The target is the excreted virulence factor EspC (Type VII ESX diderm) from Kribbella.

Target sequence: MSQPMEDRTVTANQARAEYEAKCQEIKGIETAKRYLEELLSKLMQRCEPLVAFHTVGDTMYAVDSFWMLLNMYADAERKLSDAKAARDYTYAVWQSASAEPHRG

Starting minibinder sequence: MKEAEERLKKMSLEELDELEEKLEKKYEGDEMALFKIHLIIGLAPMAKAGAGGAAEVIENFLKDEENSKFIEKVLN

Structure prediction before any mutation:
């Protein structure tokens, strides 16, 4: 049995599905980043009274909270970068599996 | 402790906003209480989605028995 021609619709459909899943993952990460940005902004507005009164325990609690939130944000940034790279890879696989780079 | 976290995660964004506004009025002038209130309510949607770290911060807050009782009272 000779090898079939390059038309592998199953492979192209699988690559397209993976691409679309990564697009959805990216949207989810961007939503989580928006929640973190809003929370960080809200908490920054509350920090001035704590600084003005210089209570050590309260200051340390606020610092620890910002550290945790900033680490969560940095992690989301890394996951977003990885997901975008995976999206671009799966897009390229989908285009290659289509066997024809015609655009128009 | 875990019960209060689950209650917060079940609340809609609108319910959380209303709760936050109610608590802002109740704790006006207590800036550390307000900081903690905003932190916990803001983290609830992220903990529901499984975002890293959010559930841990909520759990640490609720380890304090007075904080846990406070949240339960407001939620009920």
């Amino acid at each position: 049995m000779s090898q079939p021609m390059e038309d592998r619709t199953v492979t192209a459909n699988q690559a397209r599905a993976e691409y679309e899943a990564k697009c959805q993952e990216i949207k989810g990460i961007e939503t989580a980043k928006r929640y973190l940005e809003e929370l960080l902004s809200k908490l920054m507005q509350r920090c001035e009274p704590l600084v003005a009164f210089h209570t050590v325990g309260d200051t340390m609690y606020a610092v620890d909270s910002f550290w945790m939130l900033l680490n969560m944000y940095a992690d989301a940034e890394r996951k977003l970068s990885d997901a975008k790279a995976a999206r671009d890879y799966t897009y390229a696989v989908w285009q290659s599996a289509s066997a024809e780079p015609h655009r128009g | 402790m875990k019960e209060a976290e689950e209650r917060l995660k079940k609340m809609s964004l609108e319910e959380l906003d209303e709760l936050e506004e109610k608590l802002e009025k109740k704790y006006e002038g207590d800036e550390m209480a307000l900081f903690k209130i905003h932190l916990i309510i803001g983290l609830a949607p992220m903990a529901k989605a499984g975002a890293g770290g959010a559930a841990e911060v909520i759990e640490n807050f609720l380890k304090d028995e007075e904080n846990s009782k406070f949240i339960e009272k407001v939620l009920n």

Every structure and binding outcome described here was predicted by computation, and none was measured.

## Trial 1: Binder position 35

The edit Phe35→Val sharply decreased predicted affinity. In the starting design, this phenylalanine on the binder's third helix nestled among the target's Leu43, Leu50, Tyr61, Ala62, Ser65 and Phe66. With valine there, the binder could not be placed reliably on the target. Valine is hydrophobic too, but probably too short to fill that largely nonpolar pocket. The starting design remained the parent sequence, the best so far and the basis for the next edit.

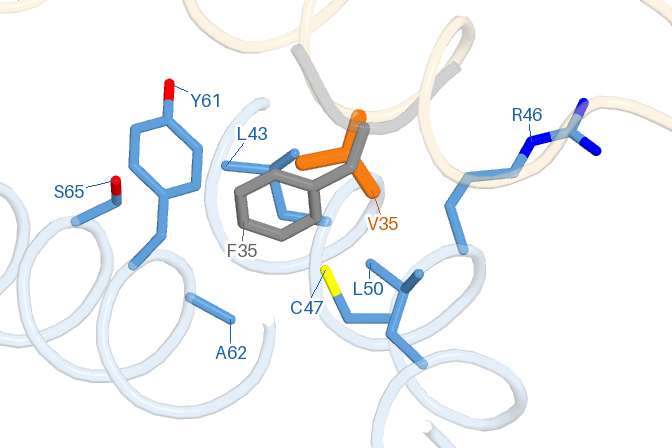
Phe35→Val, with the old side chain in gray, the new one in orange, and target residues including Leu43, Tyr61 and Ser65 in blue. Throughout, dashed lines are the polar contacts of just the one model drawn; the discussion ignores those that don't recur across predictions.

## Trial 2: Binder position 32

Met32→Thr scored below the parent sequence and was dropped. Methionine had lain against the target's Leu50, Asp58 and Tyr61. Threonine hydrogen-bonded to Asp58 and touched Phe53, but lost the other contacts. A hydrogen bond must compete with water, and this one apparently did not repay the loss of a long, flexible, nonpolar side chain.

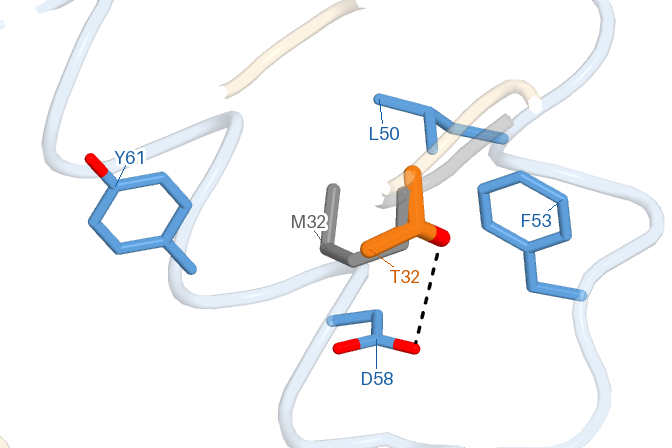
Met32→Thr beside the target's Leu50, Phe53, Asp58 and Tyr61.

## Trial 3: Binder position 39

Leu39→Val was predicted to be severely damaging. The binder's leucine had rested on the target's Leu69, whereas the valine variant had no trustworthy bound arrangement. Valine has less reach and, because it branches close to the backbone, suits helices less well. Either could have mattered, and leucine stayed.

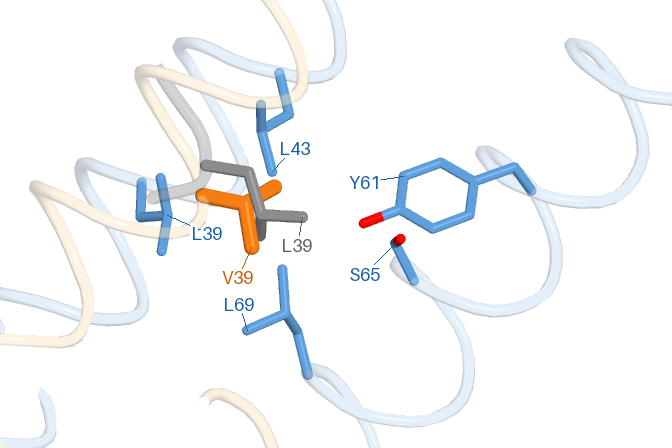
Leu39→Val near the target's Leu43, Ser65 and Leu69.

## Trial 4: Binder position 13

Leu13→Val was predicted to be tolerated, scoring about level with the parent sequence. This leucine on the binder's second helix only grazed the target's Tyr35, and valine made no consistent contact. The same substitution as in the previous trial thus mattered little at the fringe of the interface. It was not carried forward.

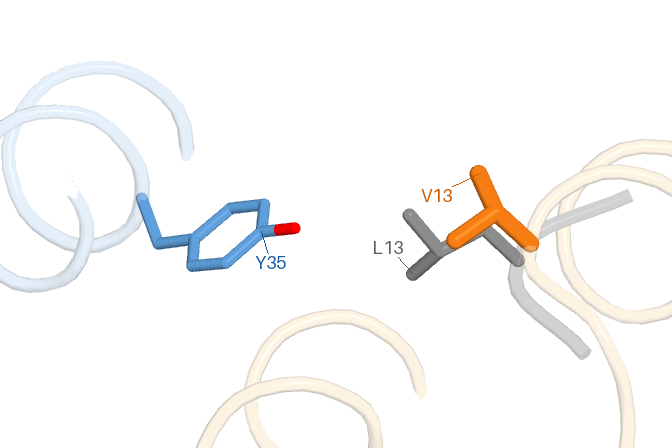
Leu13→Val and the target's Tyr35.

## Trial 5: Binder positions 35 and 61

Phe35→Leu + Phe61→Val was expected to hurt binding badly. The binder's Phe35 had occupied the pocket between the target's Leu43 and Phe66, while Phe61, on the binder's fourth helix, had just brushed the target's Tyr61. With both rings gone, no dependable complex emerged. This trial alone could not divide the blame, and both edits were discarded.

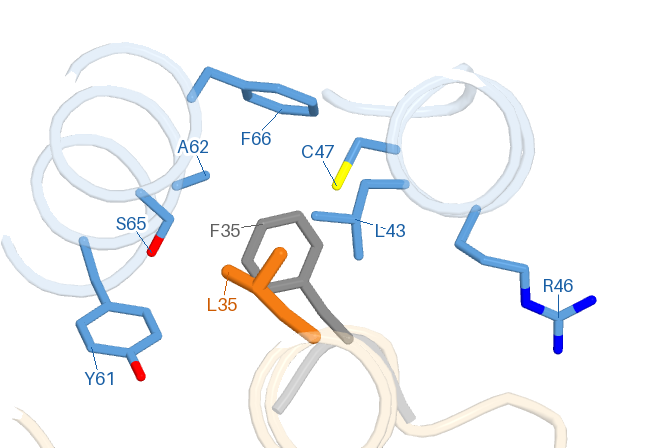
Phe35→Leu among the target's Leu43, Tyr61, Ala62, Ser65 and Phe66.

## Trial 6: Binder position 35

On its own, Phe35→Leu also scored far below the parent sequence. The binder again lacked a clear placement, so this edit was enough to account for the previous result, leaving the effect of Phe61→Val unknown. Leucine is larger than valine, yet neither could stand in for phenylalanine. The pocket seemed to need a broad, flat ring, so Phe35 was retained.

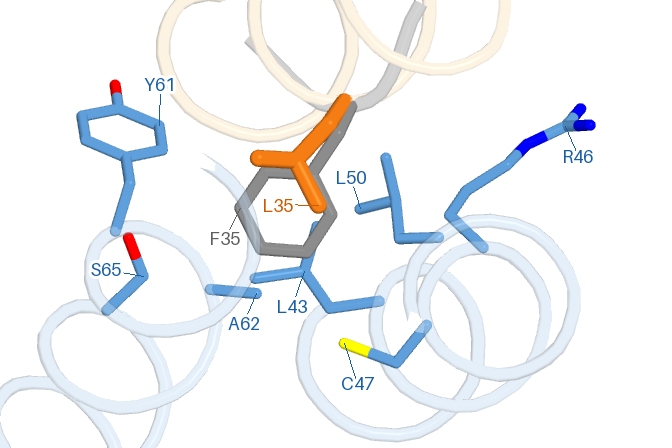
Phe35→Leu with the target's Leu43, Leu50, Tyr61, Ala62 and Ser65.

## Trial 7: Binder positions 34 and 46

Predicted affinity decreased steeply with Leu34→Val + Met46→Tyr. On the binder's third helix, Leu34 had leaned on the target's Arg46, and Met46 on the target's Tyr35 and Leu36. The variant gave no credible bound structure. Valine may have fallen short of the arginine, or a rigid tyrosine may have fitted poorly where methionine could bend. The effects could not be separated, and neither edit was kept.

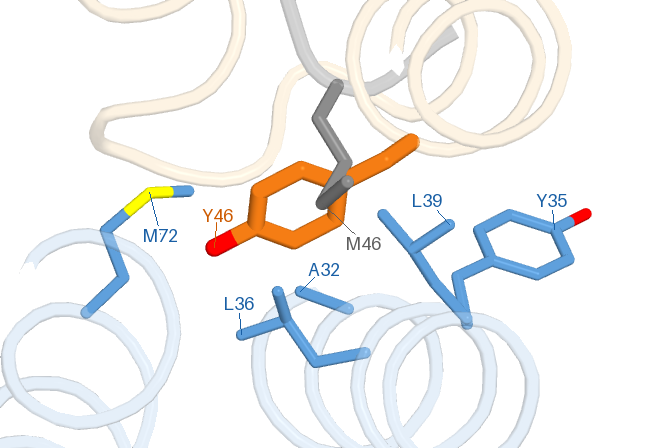
Met46→Tyr near the target's Ala32, Tyr35, Leu36 and Met72.

## Trial 8: Binder position 31

Glu31→Arg was predicted to boost binding. Glutamate had formed a salt bridge with the target's Arg46 and touched Pro49. Arginine paired instead with the target's Glu48 and lay along Cys47, Ala52 and Phe53, mostly in the loop between the target's helices. Nearby, the binder's Met32 gained contact with the target's Phe53, and the binder's Phe35 with Cys47 and Pro49.

Reversing the charge traded one salt bridge for another, so the benefit plausibly came from the longer side chain's closer fit to the loop. This variant became the parent sequence.

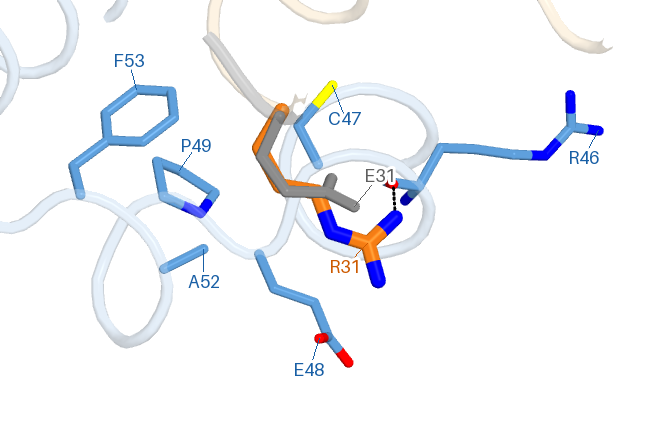
Glu31→Arg beside the target's Arg46, Glu48, Pro49, Ala52 and Phe53.

## Trial 9: Binder position 31

Arg31→Gln was predicted to diminish binding. Shorter and uncharged, glutamine lost the salt bridge to the target's Glu48 and only skimmed Arg46, Cys47 and Phe53. Together with the glutamate comparison, this suggested that the loop favored arginine's reach, its positive charge, or both. Arg31 stayed.

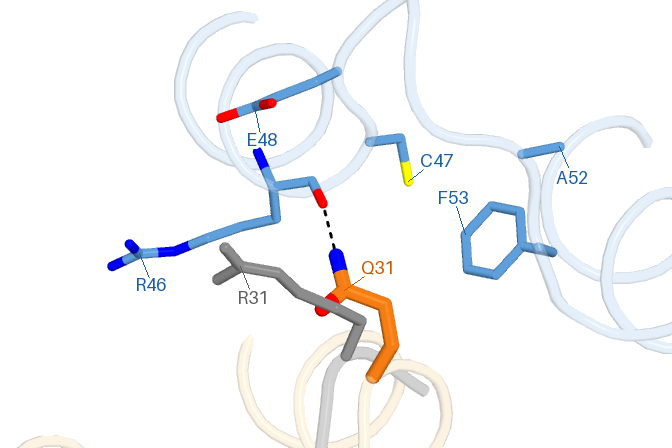
Arg31→Gln with the target's Arg46, Cys47, Glu48 and Phe53.

## Trial 10: Binder positions 20 and 46

Glu20→Met + Met46→Gln scored far below the parent sequence. Glu20, on the binder's second helix, had made a salt bridge with the target's Lys42, while the binder's Met46 had touched the target's Tyr35, Leu36 and Met72. The variant's position on the target was uncertain. It removed a charge pair and put a polar amide against a hydrophobic patch, and either might have been responsible. Both edits were set aside.

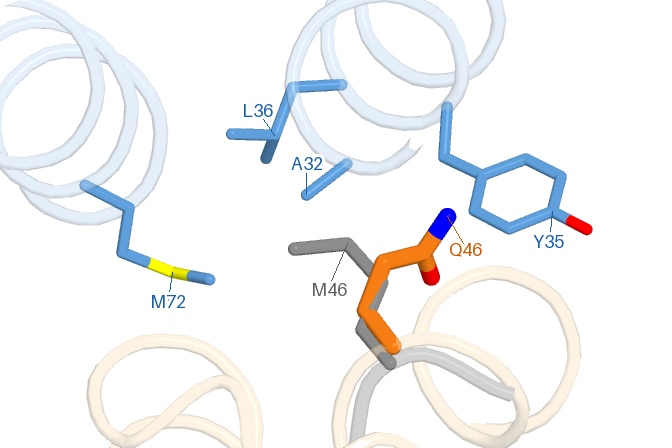
Met46→Gln, laid onto the parent sequence's pose, near the target's Tyr35, Leu36 and Met72.

## Trial 11: Binder positions 20 and 36

Glu20→Arg + Lys36→Arg brought a large decrease in predicted affinity. The binder's Glu20 had paired with the target's Lys42, and the binder's Lys36 had rested against the target's Tyr61. No convincing complex remained. Repulsion between the new Arg20 and Lys42 was a natural suspect, since the other edit preserved charge, but neither was tested alone. The parent sequence was unchanged.

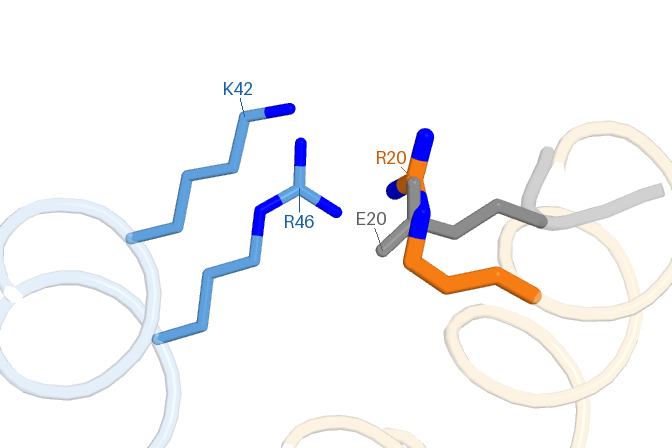
Glu20→Arg near the target's Lys42 and Arg46.

## Trial 12: Binder position 46

Met46→Asp was predicted to be highly damaging and was not adopted. The methionine's contacts with the target's Tyr35, Leu36 and Met72 gave way to an unresolved binding mode. Aspartate is short, charged and costly to strip of water, which likely made it a poor match for this greasy surface. Unlike the earlier paired edits, this one showed that changing position 46 could by itself undo the modelled interface.

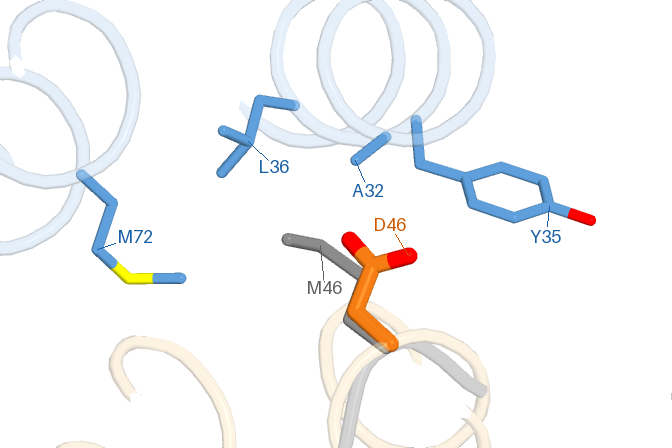
Met46→Asp, overlaid on the parent sequence's pose, with the target's Ala32, Tyr35, Leu36 and Met72.

## Trial 13: Binder position 39

Leu39→Tyr left predicted affinity essentially unchanged. Tyrosine kept leucine's contact with the target's Leu69, reached the target's Leu43 and Ser65, and hydrogen-bonded to the Ser65 backbone. The contacts did not explain why these additions brought no gain. Given the valine result, the position appeared to accept a larger side chain more readily than a smaller one. The parent sequence kept leucine.

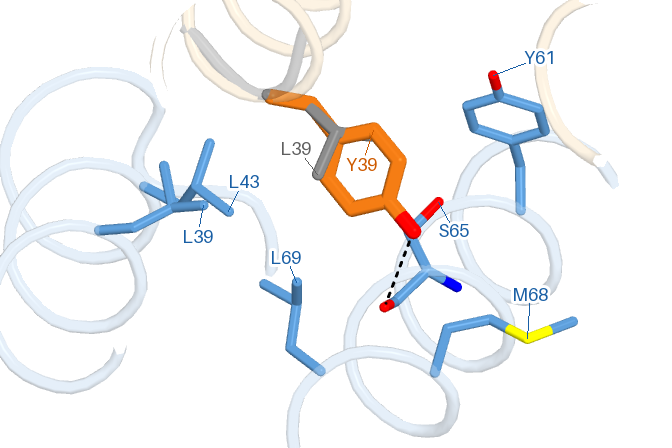
Leu39→Tyr among the target's Leu43, Ser65 and Leu69.

## Trial 14: Binder positions 24 and 35

Glu24→Gln + Phe35→Tyr was predicted to be advantageous. Tyrosine kept a ring against the target's Leu43, Cys47, Pro49, Ala62 and Ser65, though it no longer leaned on Phe53, Tyr61 or Phe66. It added hydrogen bonds to Ser65 and to the backbone of Ala62 and Phe66. On the binder's second helix, Gln24 gave up glutamate's salt bridge and scarcely met the target's Arg46, but the binder's Glu21 took over that pairing.

The binder's Arg31 also gained hydrogen bonds to the target's backbone at Glu48 and Val51 while ceasing to lie against Ala52, and the binder's Met32 and Lys36 lost touch with the target's Tyr61. A ring anchored by its hydroxyl was an appealing explanation, but the gain could be credited only to the pair. Both edits entered the parent sequence.

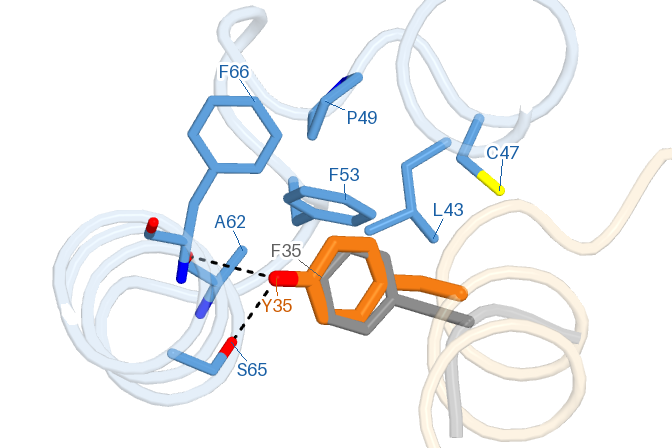
Phe35→Tyr surrounded by the target's Leu43, Cys47, Pro49, Ala62, Ser65 and Phe66.

## Trial 15: Binder position 38

His38→Asn was expected to hurt binding substantially. The histidine, on the binder's third helix, had lain against the target's Lys42 and Arg46. Asparagine hydrogen-bonded to Arg46 but lost that snug fit. The salt bridge from the binder's Glu21 to Arg46 also vanished, although the binder's Met32 regained the target's Tyr61. The ring may have supported those long target side chains in a way a small amide could not, and His38 was kept.

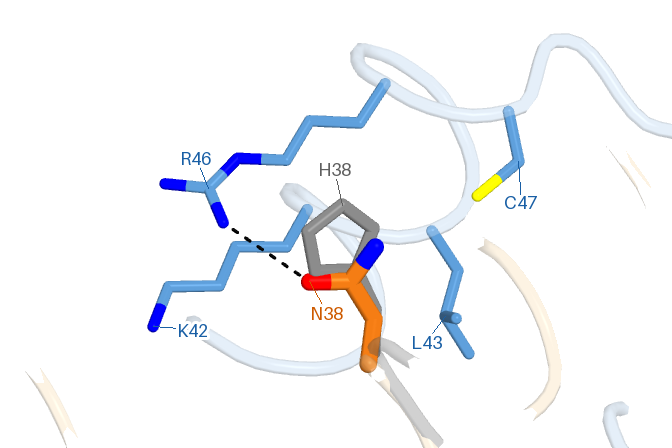
His38→Asn beside the target's Lys42 and Arg46.

## Trial 16: Binder position 35

With Tyr35→Thr, predicted affinity decreased drastically. The binder's tyrosine had spanned the pocket from the target's Leu43 to Ser65, and without it no reliable complex formed in the prediction. Threonine also carries a hydroxyl, but presumably could neither fill the space nor reach the same partners. The edit was rejected.

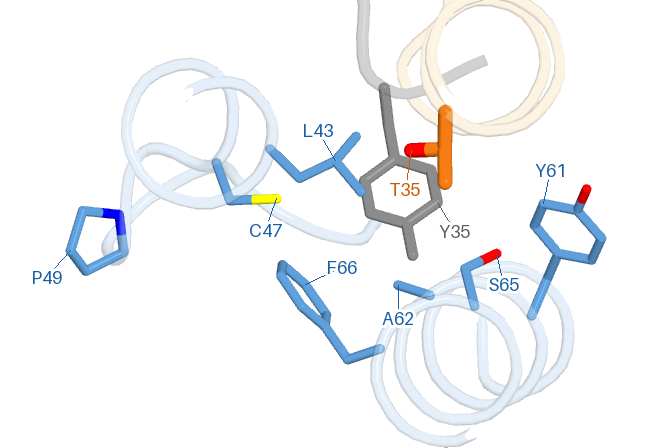
Tyr35→Thr with the target's Leu43, Cys47, Pro49, Ala62, Ser65 and Phe66.

## The resulting design

The best design came from trial 14 and carried Glu24→Gln + Glu31→Arg + Phe35→Tyr. It scored far above the starting design, and its interface was predicted with confidence.

Final sequence: MKEAEERLKKMSLEELDELEEKLQKKYEGDRMALYKIHLIIGLAPMAKAGAGGAAEVIENFLKDEENSKFIEKVLN

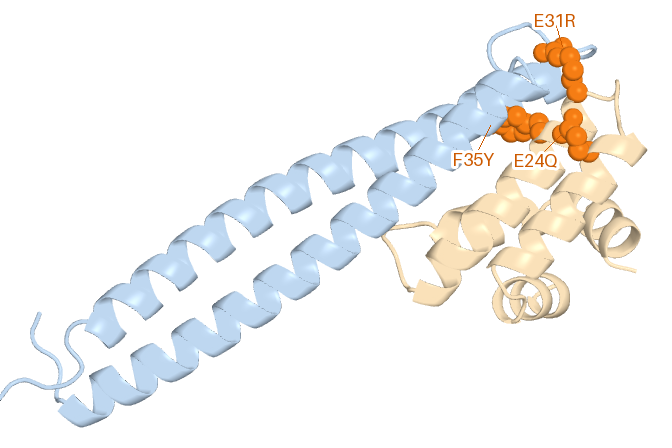
The final complex, with the target in pale blue, the binder in pale orange and the side chains that differ from the start as orange spheres.

## What this target wants

The predictions favored an interface built around the binder's third helix. Position 35 needed an aromatic ring in the pocket by the target's Leu43, Ala62 and Ser65, with tyrosine in the best design alongside Gln24. Position 31 favored arginine, which ultimately hydrogen-bonded to the target's backbone at Cys47, Glu48, Val51 and Ala52.

Around these, the predictions preferred methionine at binder position 32, histidine at 38 against the target's Lys42 and Arg46, leucine or tyrosine at 39 against the target's Leu69, and methionine at 46 against the target's Tyr35 and Leu36. The binder's Glu20 and Glu21 complemented the target's Lys42 and Arg46, though their individual contributions were never isolated.

The predictions argued against small or purely aliphatic residues at binder position 35, shorter side chains at 31, 32, 38 and 39, and aspartate at 46. A new hydrogen bond was not expected to help when it came at the cost of a close-fitting side chain.